A binder at this site has to cover exposed aromatic and aliphatic side chains while accommodating the serines, aspartates and arginine that lie among them. The surface, formed mostly by helices and strands, belongs to a DprA winged helix domain-containing protein from Nitrospirota, and the binder is a nanobody (VHH).

Target sequence, possibly a single domain of the protein: MNIRQDERDDASMSNRRLLELLRERGPQTLDHLCAISELGWSQVLLAVDRLSRTREVVLHLIGPCEYHVSLTGADR

Starting nanobody: QVQLVESGGGVVQPGRSLRLSCAASGFTSGVVGSGWYRQAPGKQRELVASIMNSSGKPNYADSVKGRFTISRDNSKNTMYLQMNSLKPEDTAVYYCATFYVSDHTLRLYWGQGTQVTVSS

The two are predicted to dock like this:
């Protein structure tokens, strides 16, 4: 069983696209990232998981059950 | 102690239906959504269906749209996946997952998985 062998290529492209969107547009909700990206829900959620683990993005609570995703460093 | 327990998997013939259940316990605030993923032997784990707490909107992989339905029963803290018109290519281990924010990071928690086999 090899649940991690496939992560390299998809992850690299998804991570890059997400960082580009956040750099261009600033903080975004998880829902809006799915709406404005061409990645689909599964890739966005997996990318946010990966990027937040490496501290390249952070999530902040902005309302009941609502989070913004932003680049680490807060001013971008 | 966070736990996700799947049930409802099995062996069925093509064209038949199954309903998977995912009972959740131990979660506090910070849960932003839940979903079902699946992994067939030799393939990548893929999203099947998910639902965000903020919007309540379901999202489906193209391969299952129109056939599968995700739902929740908050009184039982249980999420369901209704799988209709099953095909051999739906054969996989199905995992429920919960998206949880802690310490400014998003994490996915997984259950142990339940096997679904569609074959004649």
């Amino acid at each position: 069983m090899n649940i991690r062998q496939d992560e390299r290529d998809d992850a690299s492209m998804s991570n890059r696209r997400l960082l580009e969107l956040l750099r261009e547009r600033g903080p975004q909700t998880l829902d809006h990232l799915c709406a404005i990206s061409e990645l689909g829900w599964s890739q966005v959620l997996l990318a946010v998981d990966r990027l937040s683990r490496t501290r390249e993005v952070v999530l902040h609570l902005i309302g009941p059950c609502e989070y913004h995703v932003s680049l680490t460093g807060a001013d971008r | 102690q966070v736990q996700l327990v799947e049930s409802g998997g099995g062996v069925v013939q093509p064209g038949r239906s199954l309903r998977l259940s995912c009972a959740a316990s131990g979660f506090t605030s910070g849960v932003v959504g839940s979903g079902w993923y699946r992994q067939a032997p030799g393939k990548q784990r893929e999203l099947v269906a998910s639902i965000m707490n903020s919007s309540g909107k379901p999202n489906y992989a193209d391969s299952v749209k129109g056939r599968f339905t995700i739902s929740r029963d908050n009184s039982k803290n249980t999420m369901y996946l209704q799988m209709n018109s099953l095909k051999p290519e739906d054969t996989a281990v199905y995992y429920c997952a919960t998206f949880y924010v802690s310490d400014h990071t998003l994490r996915l928690y997984w259950g142990q998985g339940t096997q679904v086999t569609v074959s004649s």

All structures and effects of mutations described here are inferred from computation rather than measured. Residues are numbered sequentially along each chain, without an antibody numbering scheme. Each variant carries one mutation on the template, meaning the best design so far, and is compared with it.

## N53->M in CDR2

Computed against the starting template, N53->M is positive for binding. Neither asparagine nor methionine holds a steady contact with the target at this stage, so direct packing does not explain the gain. Elsewhere, binder F99 picks up target L46, which may reflect an indirect adjustment of the interface. M53 is carried forward.

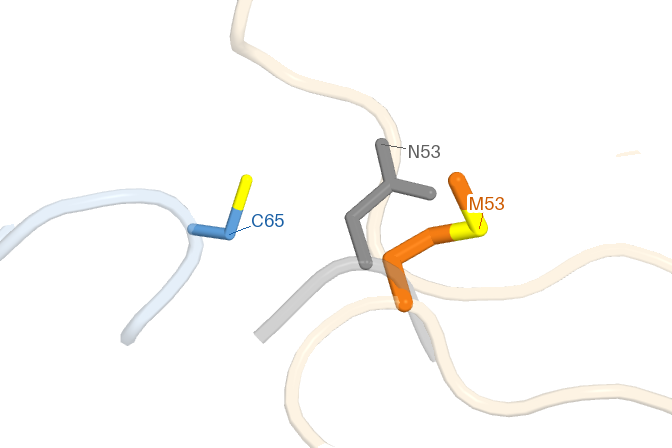
Binder N53->M with target C65, showing the old side chain in gray, the new one in orange and the target residue in blue. Each close-up shows one of several predicted models, with close polar atoms joined by dashes; some don't hold up in repeat predictions, and the text doesn't count them.

## F99->D in CDR3

For the F99->D variant, we'd expect binding to be far weaker than the template's. The phenylalanine rests against target W41, L45 and L46, a hydrophobic patch on a helix. With aspartate, the nanobody can no longer be placed reliably on the target. The likely cause is that a large nonpolar surface gives way to a short carboxylate, which is costly to remove from water. F99 stays.

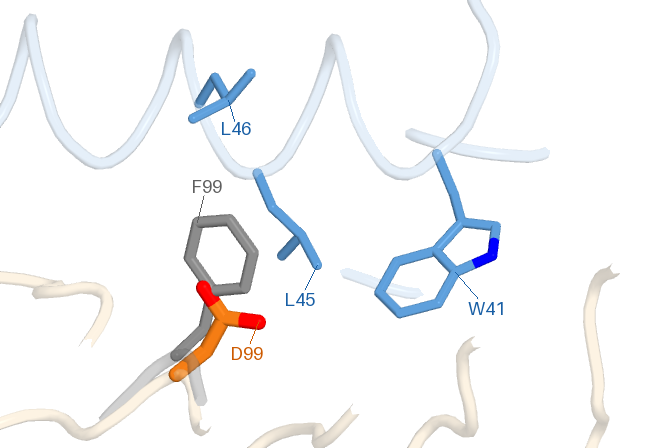
Binder F99->D with target W41, L45 and L46.

## T105->I in CDR3

For T105->I, predicted binding to the target is about steady. Threonine lies against target S52, and isoleucine keeps that contact while also reaching target R53. Extra hydrocarbon beside these polar residues apparently adds little, and the template keeps T105.

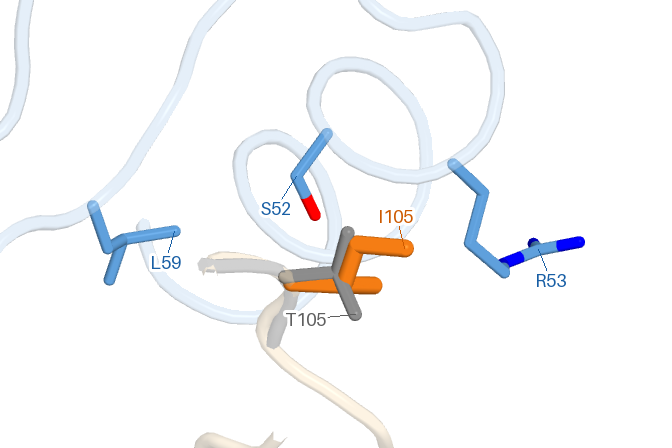
Binder T105->I with target S52, R53 and L59.

## V101->M in CDR3

Mutation V101->M sends predicted affinity sharply down. Valine fits against L59 and Y67 on the target's strands, whereas the methionine variant yields no trustworthy binding arrangement. Both side chains are hydrophobic, so shape is the probable issue: a space suited to a short, branched residue may not take a long, flexible one. V101 is retained.

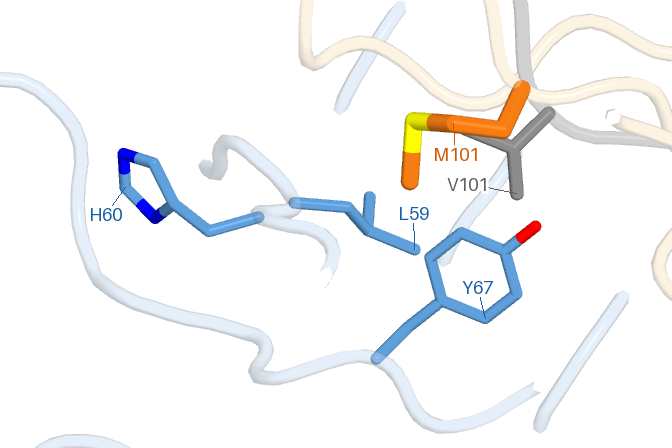
Binder V101->M with target L59, H60 and Y67.

## S54->M in CDR2

S54->M computes as negative for binding relative to the template. Serine makes a hydrogen bond to target D31. Methionine has no hydroxyl to donate one and instead leans on target C65 and E66, while the hydrogen bond from binder Y37 to target S42 also disappears. The new packing seems a poor trade for those polar interactions, and S54 stays.

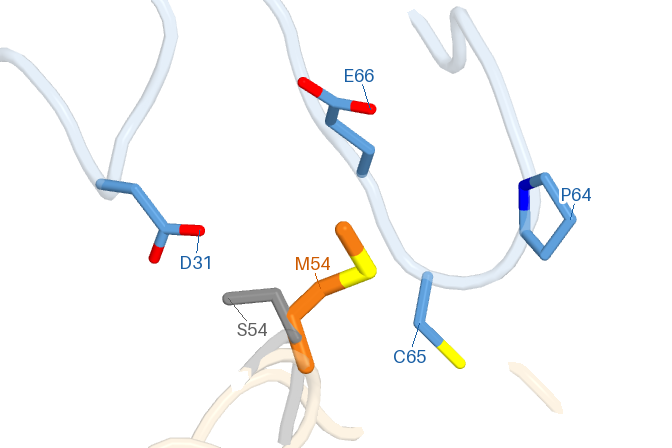
Binder S54->M with target D31, P64, C65 and E66.

## V32->I in CDR1

With V32->I, we'd expect weaker binding than the template offers. Both side chains touch target L30 and Y67, so the contacts alone do not account for the loss. One possibility is that valine already fills the available room and the added carbon crowds it. The template keeps V32.

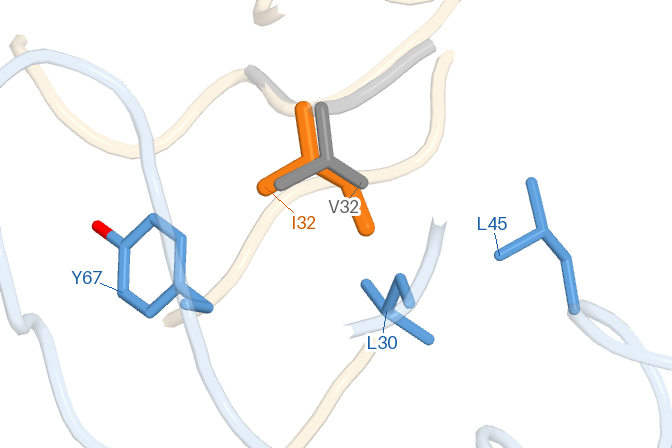
Binder V32->I with target L30, L45 and Y67.

## F99->Y in CDR3

For F99->Y, modelled binding to the target is lower. Tyrosine preserves the ring's contacts with target W41 and L45 but loses target L46. A new hydrogen bond from the backbone of binder L108 to target D49 does not make up the difference. Taken with the aspartate variant, this suggests that the patch prefers a wholly nonpolar partner, with a hydroxyl on the ring costing less than a charge in place of it. F99 remains.

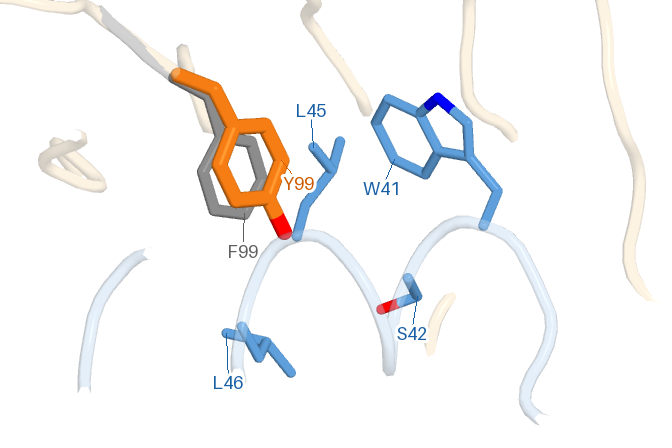
Binder F99->Y with target W41, S42, L45 and L46.

## S34->M in CDR1

Predicted affinity goes down with mutation S34->M. Serine only grazes target W41, and methionine does no more despite its length. The larger side chain gains no real packing, though the contacts give no clear reason for a loss. S34 is kept.

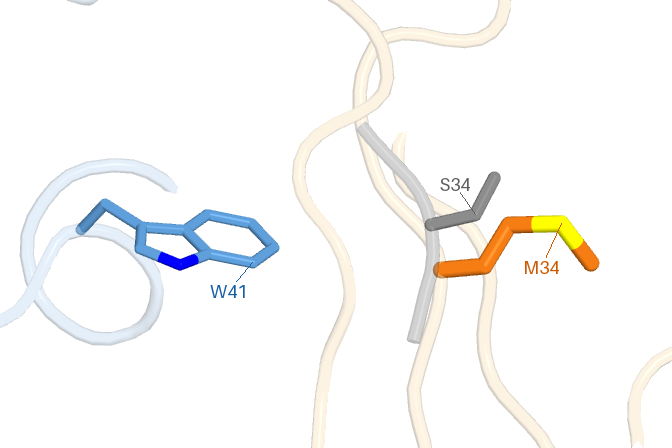
Binder S34->M with target W41.

## L108->V in CDR3

Computed against the template, L108->V is strongly positive for binding. Leucine makes only glancing contact with target L46 and D49. Valine settles onto that leucine, and its backbone forms a hydrogen bond to the aspartate. Further away, binder Y37 gains packing against target S42 and binder M52 against target L30 and D31, while binder L106 loses target L45.

The shorter, beta-branched side chain may let CDR3 seat more closely against the helix. The backbone hydrogen bond is unlikely to be the whole explanation, since it also appears in the less favorable F99->Y variant. V108 joins M53 in the template.

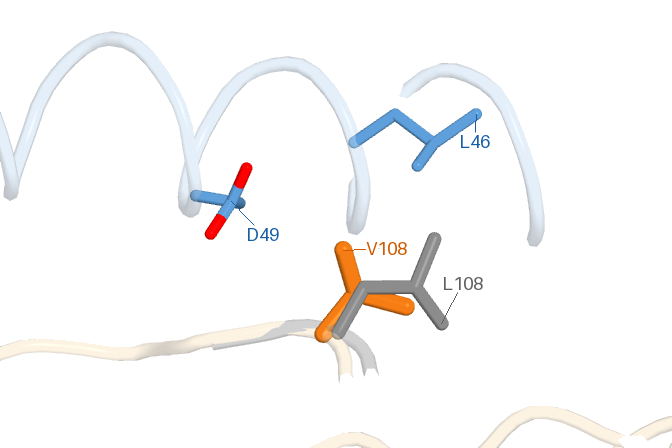
Binder L108->V with target L46 and D49.

## V31->L in CDR1

For the V31->L variant, we'd expect binding on par with the template's. Either residue merely brushes C65 in a target loop, which suggests that this position is too peripheral for the extra carbon to matter. Binder L106 regains target L45 without evident benefit. V31 stays.

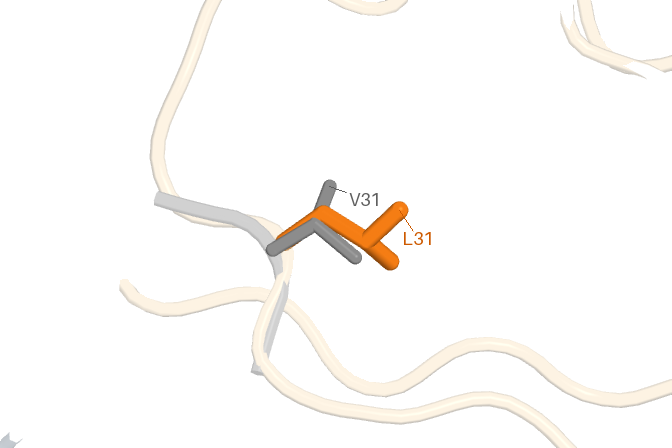
Binder V31->L, with no target residue near enough to be drawn.

## T105->I on the V108 template

For T105->I, predicted binding again holds steady. In this template threonine already touches both target S52 and R53, and isoleucine has the same partners. The two beta-branched residues appear interchangeable in both backgrounds, implying that the threonine hydroxyl is not essential. T105 is retained.

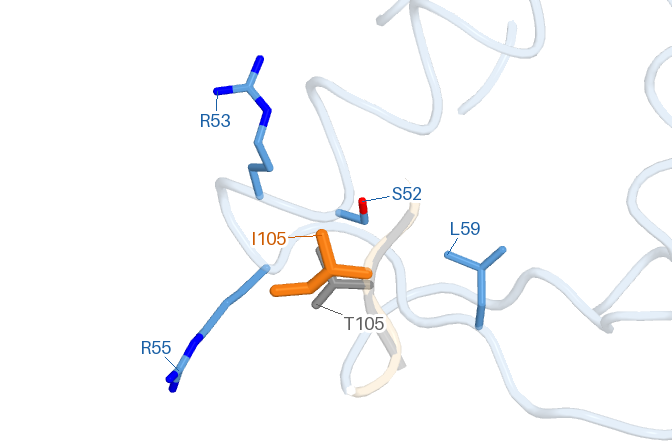
Binder T105->I with target S52, R53, R55 and L59.

## L106->Y in CDR3

Mutation L106->Y brings a large drop in predicted affinity. Leucine nestles among target L30, V48, D49 and L59, with its backbone hydrogen-bonded to target S52. Tyrosine keeps those packing partners, adds target L45 and makes a hydrogen bond to that residue's backbone, but the bond to target S52 is lost and the nanobody shifts on the surface.

In the shifted arrangement, binder V32 leaves target L30 and Y67, and binder Y37 trades packing on target S42 for L46. Binder F99 reaches target S42, and the backbone of binder S102 bonds to target Y67. The ring is probably too bulky for the space leucine occupies, so these new contacts come at the expense of the overall fit. L106 stays.

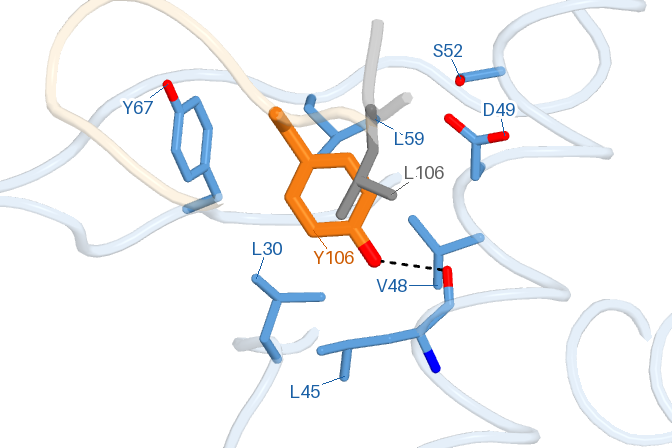
Binder L106->Y with target L30, L45, V48, D49, S52, L59 and Y67.

## S34->M on the V108 template

Against the current template, S34->M computes as flat for binding. As before, both serine and methionine just skim target W41. The same mutation is unfavorable in the L108 background, so its cost may depend on how the rest of the interface sits, though the local contacts show no difference. It is not carried forward.

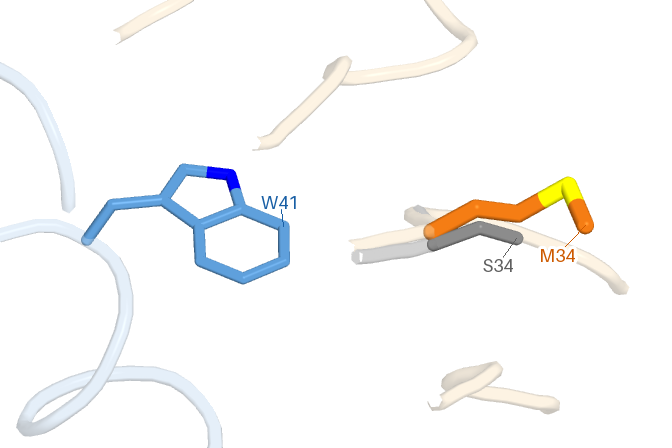
Binder S34->M on the V108 template, with target W41.

## S34->E in CDR1

With S34->E, we'd expect binding to roughly match the template's. Glutamate has the same marginal contact with target W41 as serine, and binder M52 loses its packing on target L30. Tolerance of a charge suggests that binder position 34 is not tightly buried against the target. The template is unchanged.

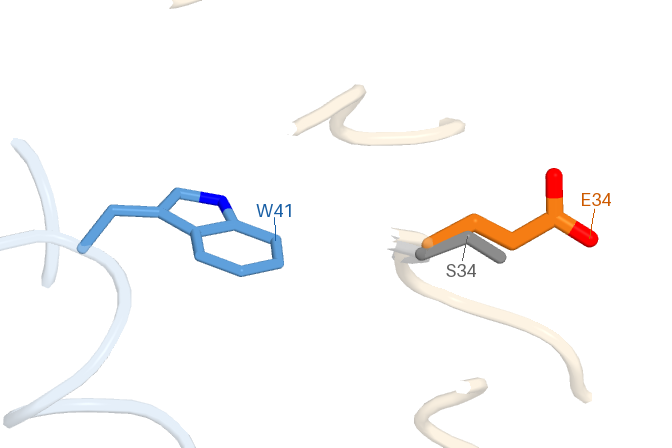
Binder S34->E with target W41.

## S34->G in CDR1

For S34->G, computed binding to the target is lower. The faint contact with target W41 persists, but binder L47 comes away from that tryptophan and binder M52 from target L30. Glutamate also loses the latter contact without a penalty, so the loss at binder L47, or glycine's greater backbone freedom, is the more plausible cause. S34 remains.

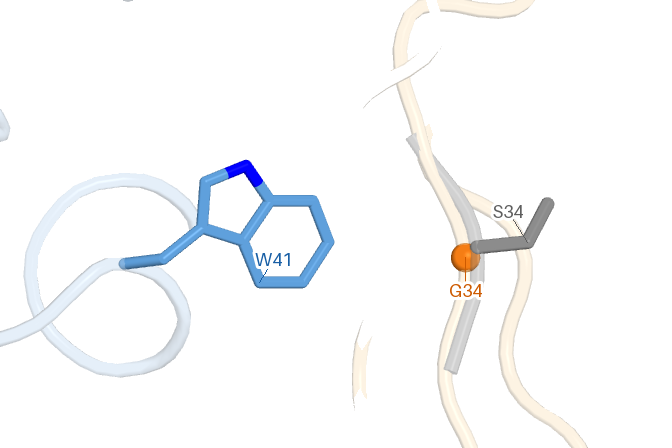
Binder S34->G with target W41.

## P58->L in CDR2

Predicted affinity goes up with mutation P58->L. Neither proline nor leucine touches the target consistently, so the contacts leave this gain unexplained. Replacing proline relaxes a backbone constraint and might help CDR2 settle, but that is conjecture. L58 is carried forward.

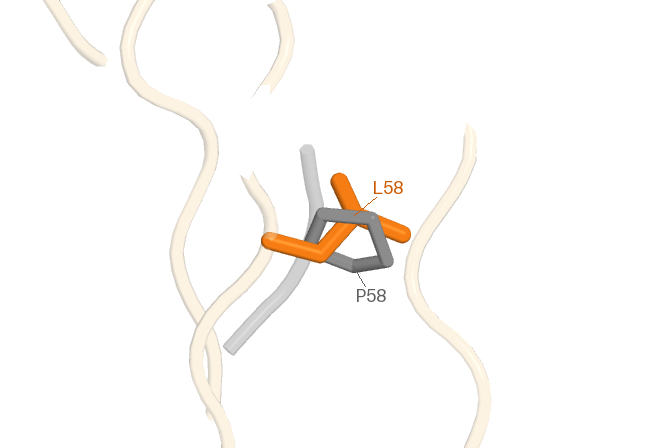
Binder P58->L, with no target residue near enough to be drawn.

## The resulting design and what the target favors

The best design overall combines N53->M, P58->L and L108->V. It is predicted to bind far better than the starting nanobody, and its interface is modelled with confidence.

Final nanobody: QVQLVESGGGVVQPGRSLRLSCAASGFTSGVVGSGWYRQAPGKQRELVASIMMSSGKLNYADSVKGRFTISRDNSKNTMYLQMNSLKPEDTAVYYCATFYVSDHTLRVYWGQGTQVTVSS

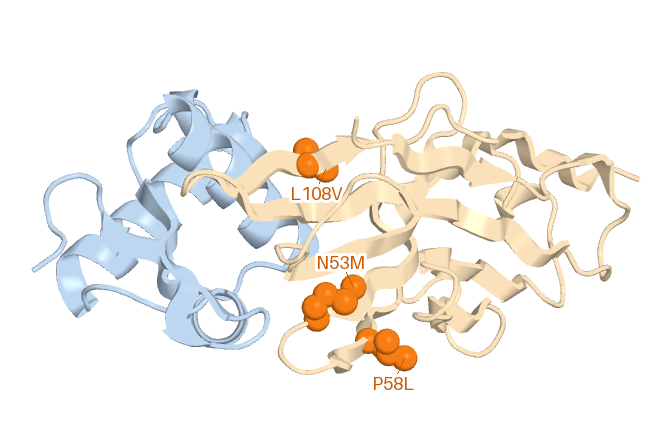
The whole final complex, with the target in pale blue, the binder in pale orange and the side chains that differ from the start as orange spheres.

The predictions favor closely sized nonpolar side chains at the center of the interface, mostly from CDR3. Binder F99 covers target W41, L45 and L46, binder V101 meets target L59 and Y67, and binder L106 fits among target L30, V48, D49 and L59. Valine is also preferred at binder position 108, against target L46, and at binder position 32, against target L30 and Y67. Binder L47, S50 and M52 gather around target W41, although no variant tests them.

Hydrogen bonds accompany this packing. The predictions favor the small hydroxyl of binder S54 beside target D31, and the final model links binder Y37 to target S42 and the backbones of binder H104, L106 and V108 to target L59, S52 and D49, respectively. Binder R107, also untested, sits near the like charge of target R53 and no longer has its initial salt bridge to target D49.

At the binder's periphery, M53 and L58 are favored for less certain reasons: M53 touches target C65 in the final model, while L58 has no steady partner. Binder positions 31 and 105 accept the conservative mutations tried, and position 34 accepts methionine or glutamate once V108 is present, all without gain. The predictions argue against charge or a ring hydroxyl at binder position 99, larger side chains at 32, 101 and 106, methionine at 54 and glycine at 34. On this surface they favor a side chain that fits over one that is simply bigger or more hydrophobic.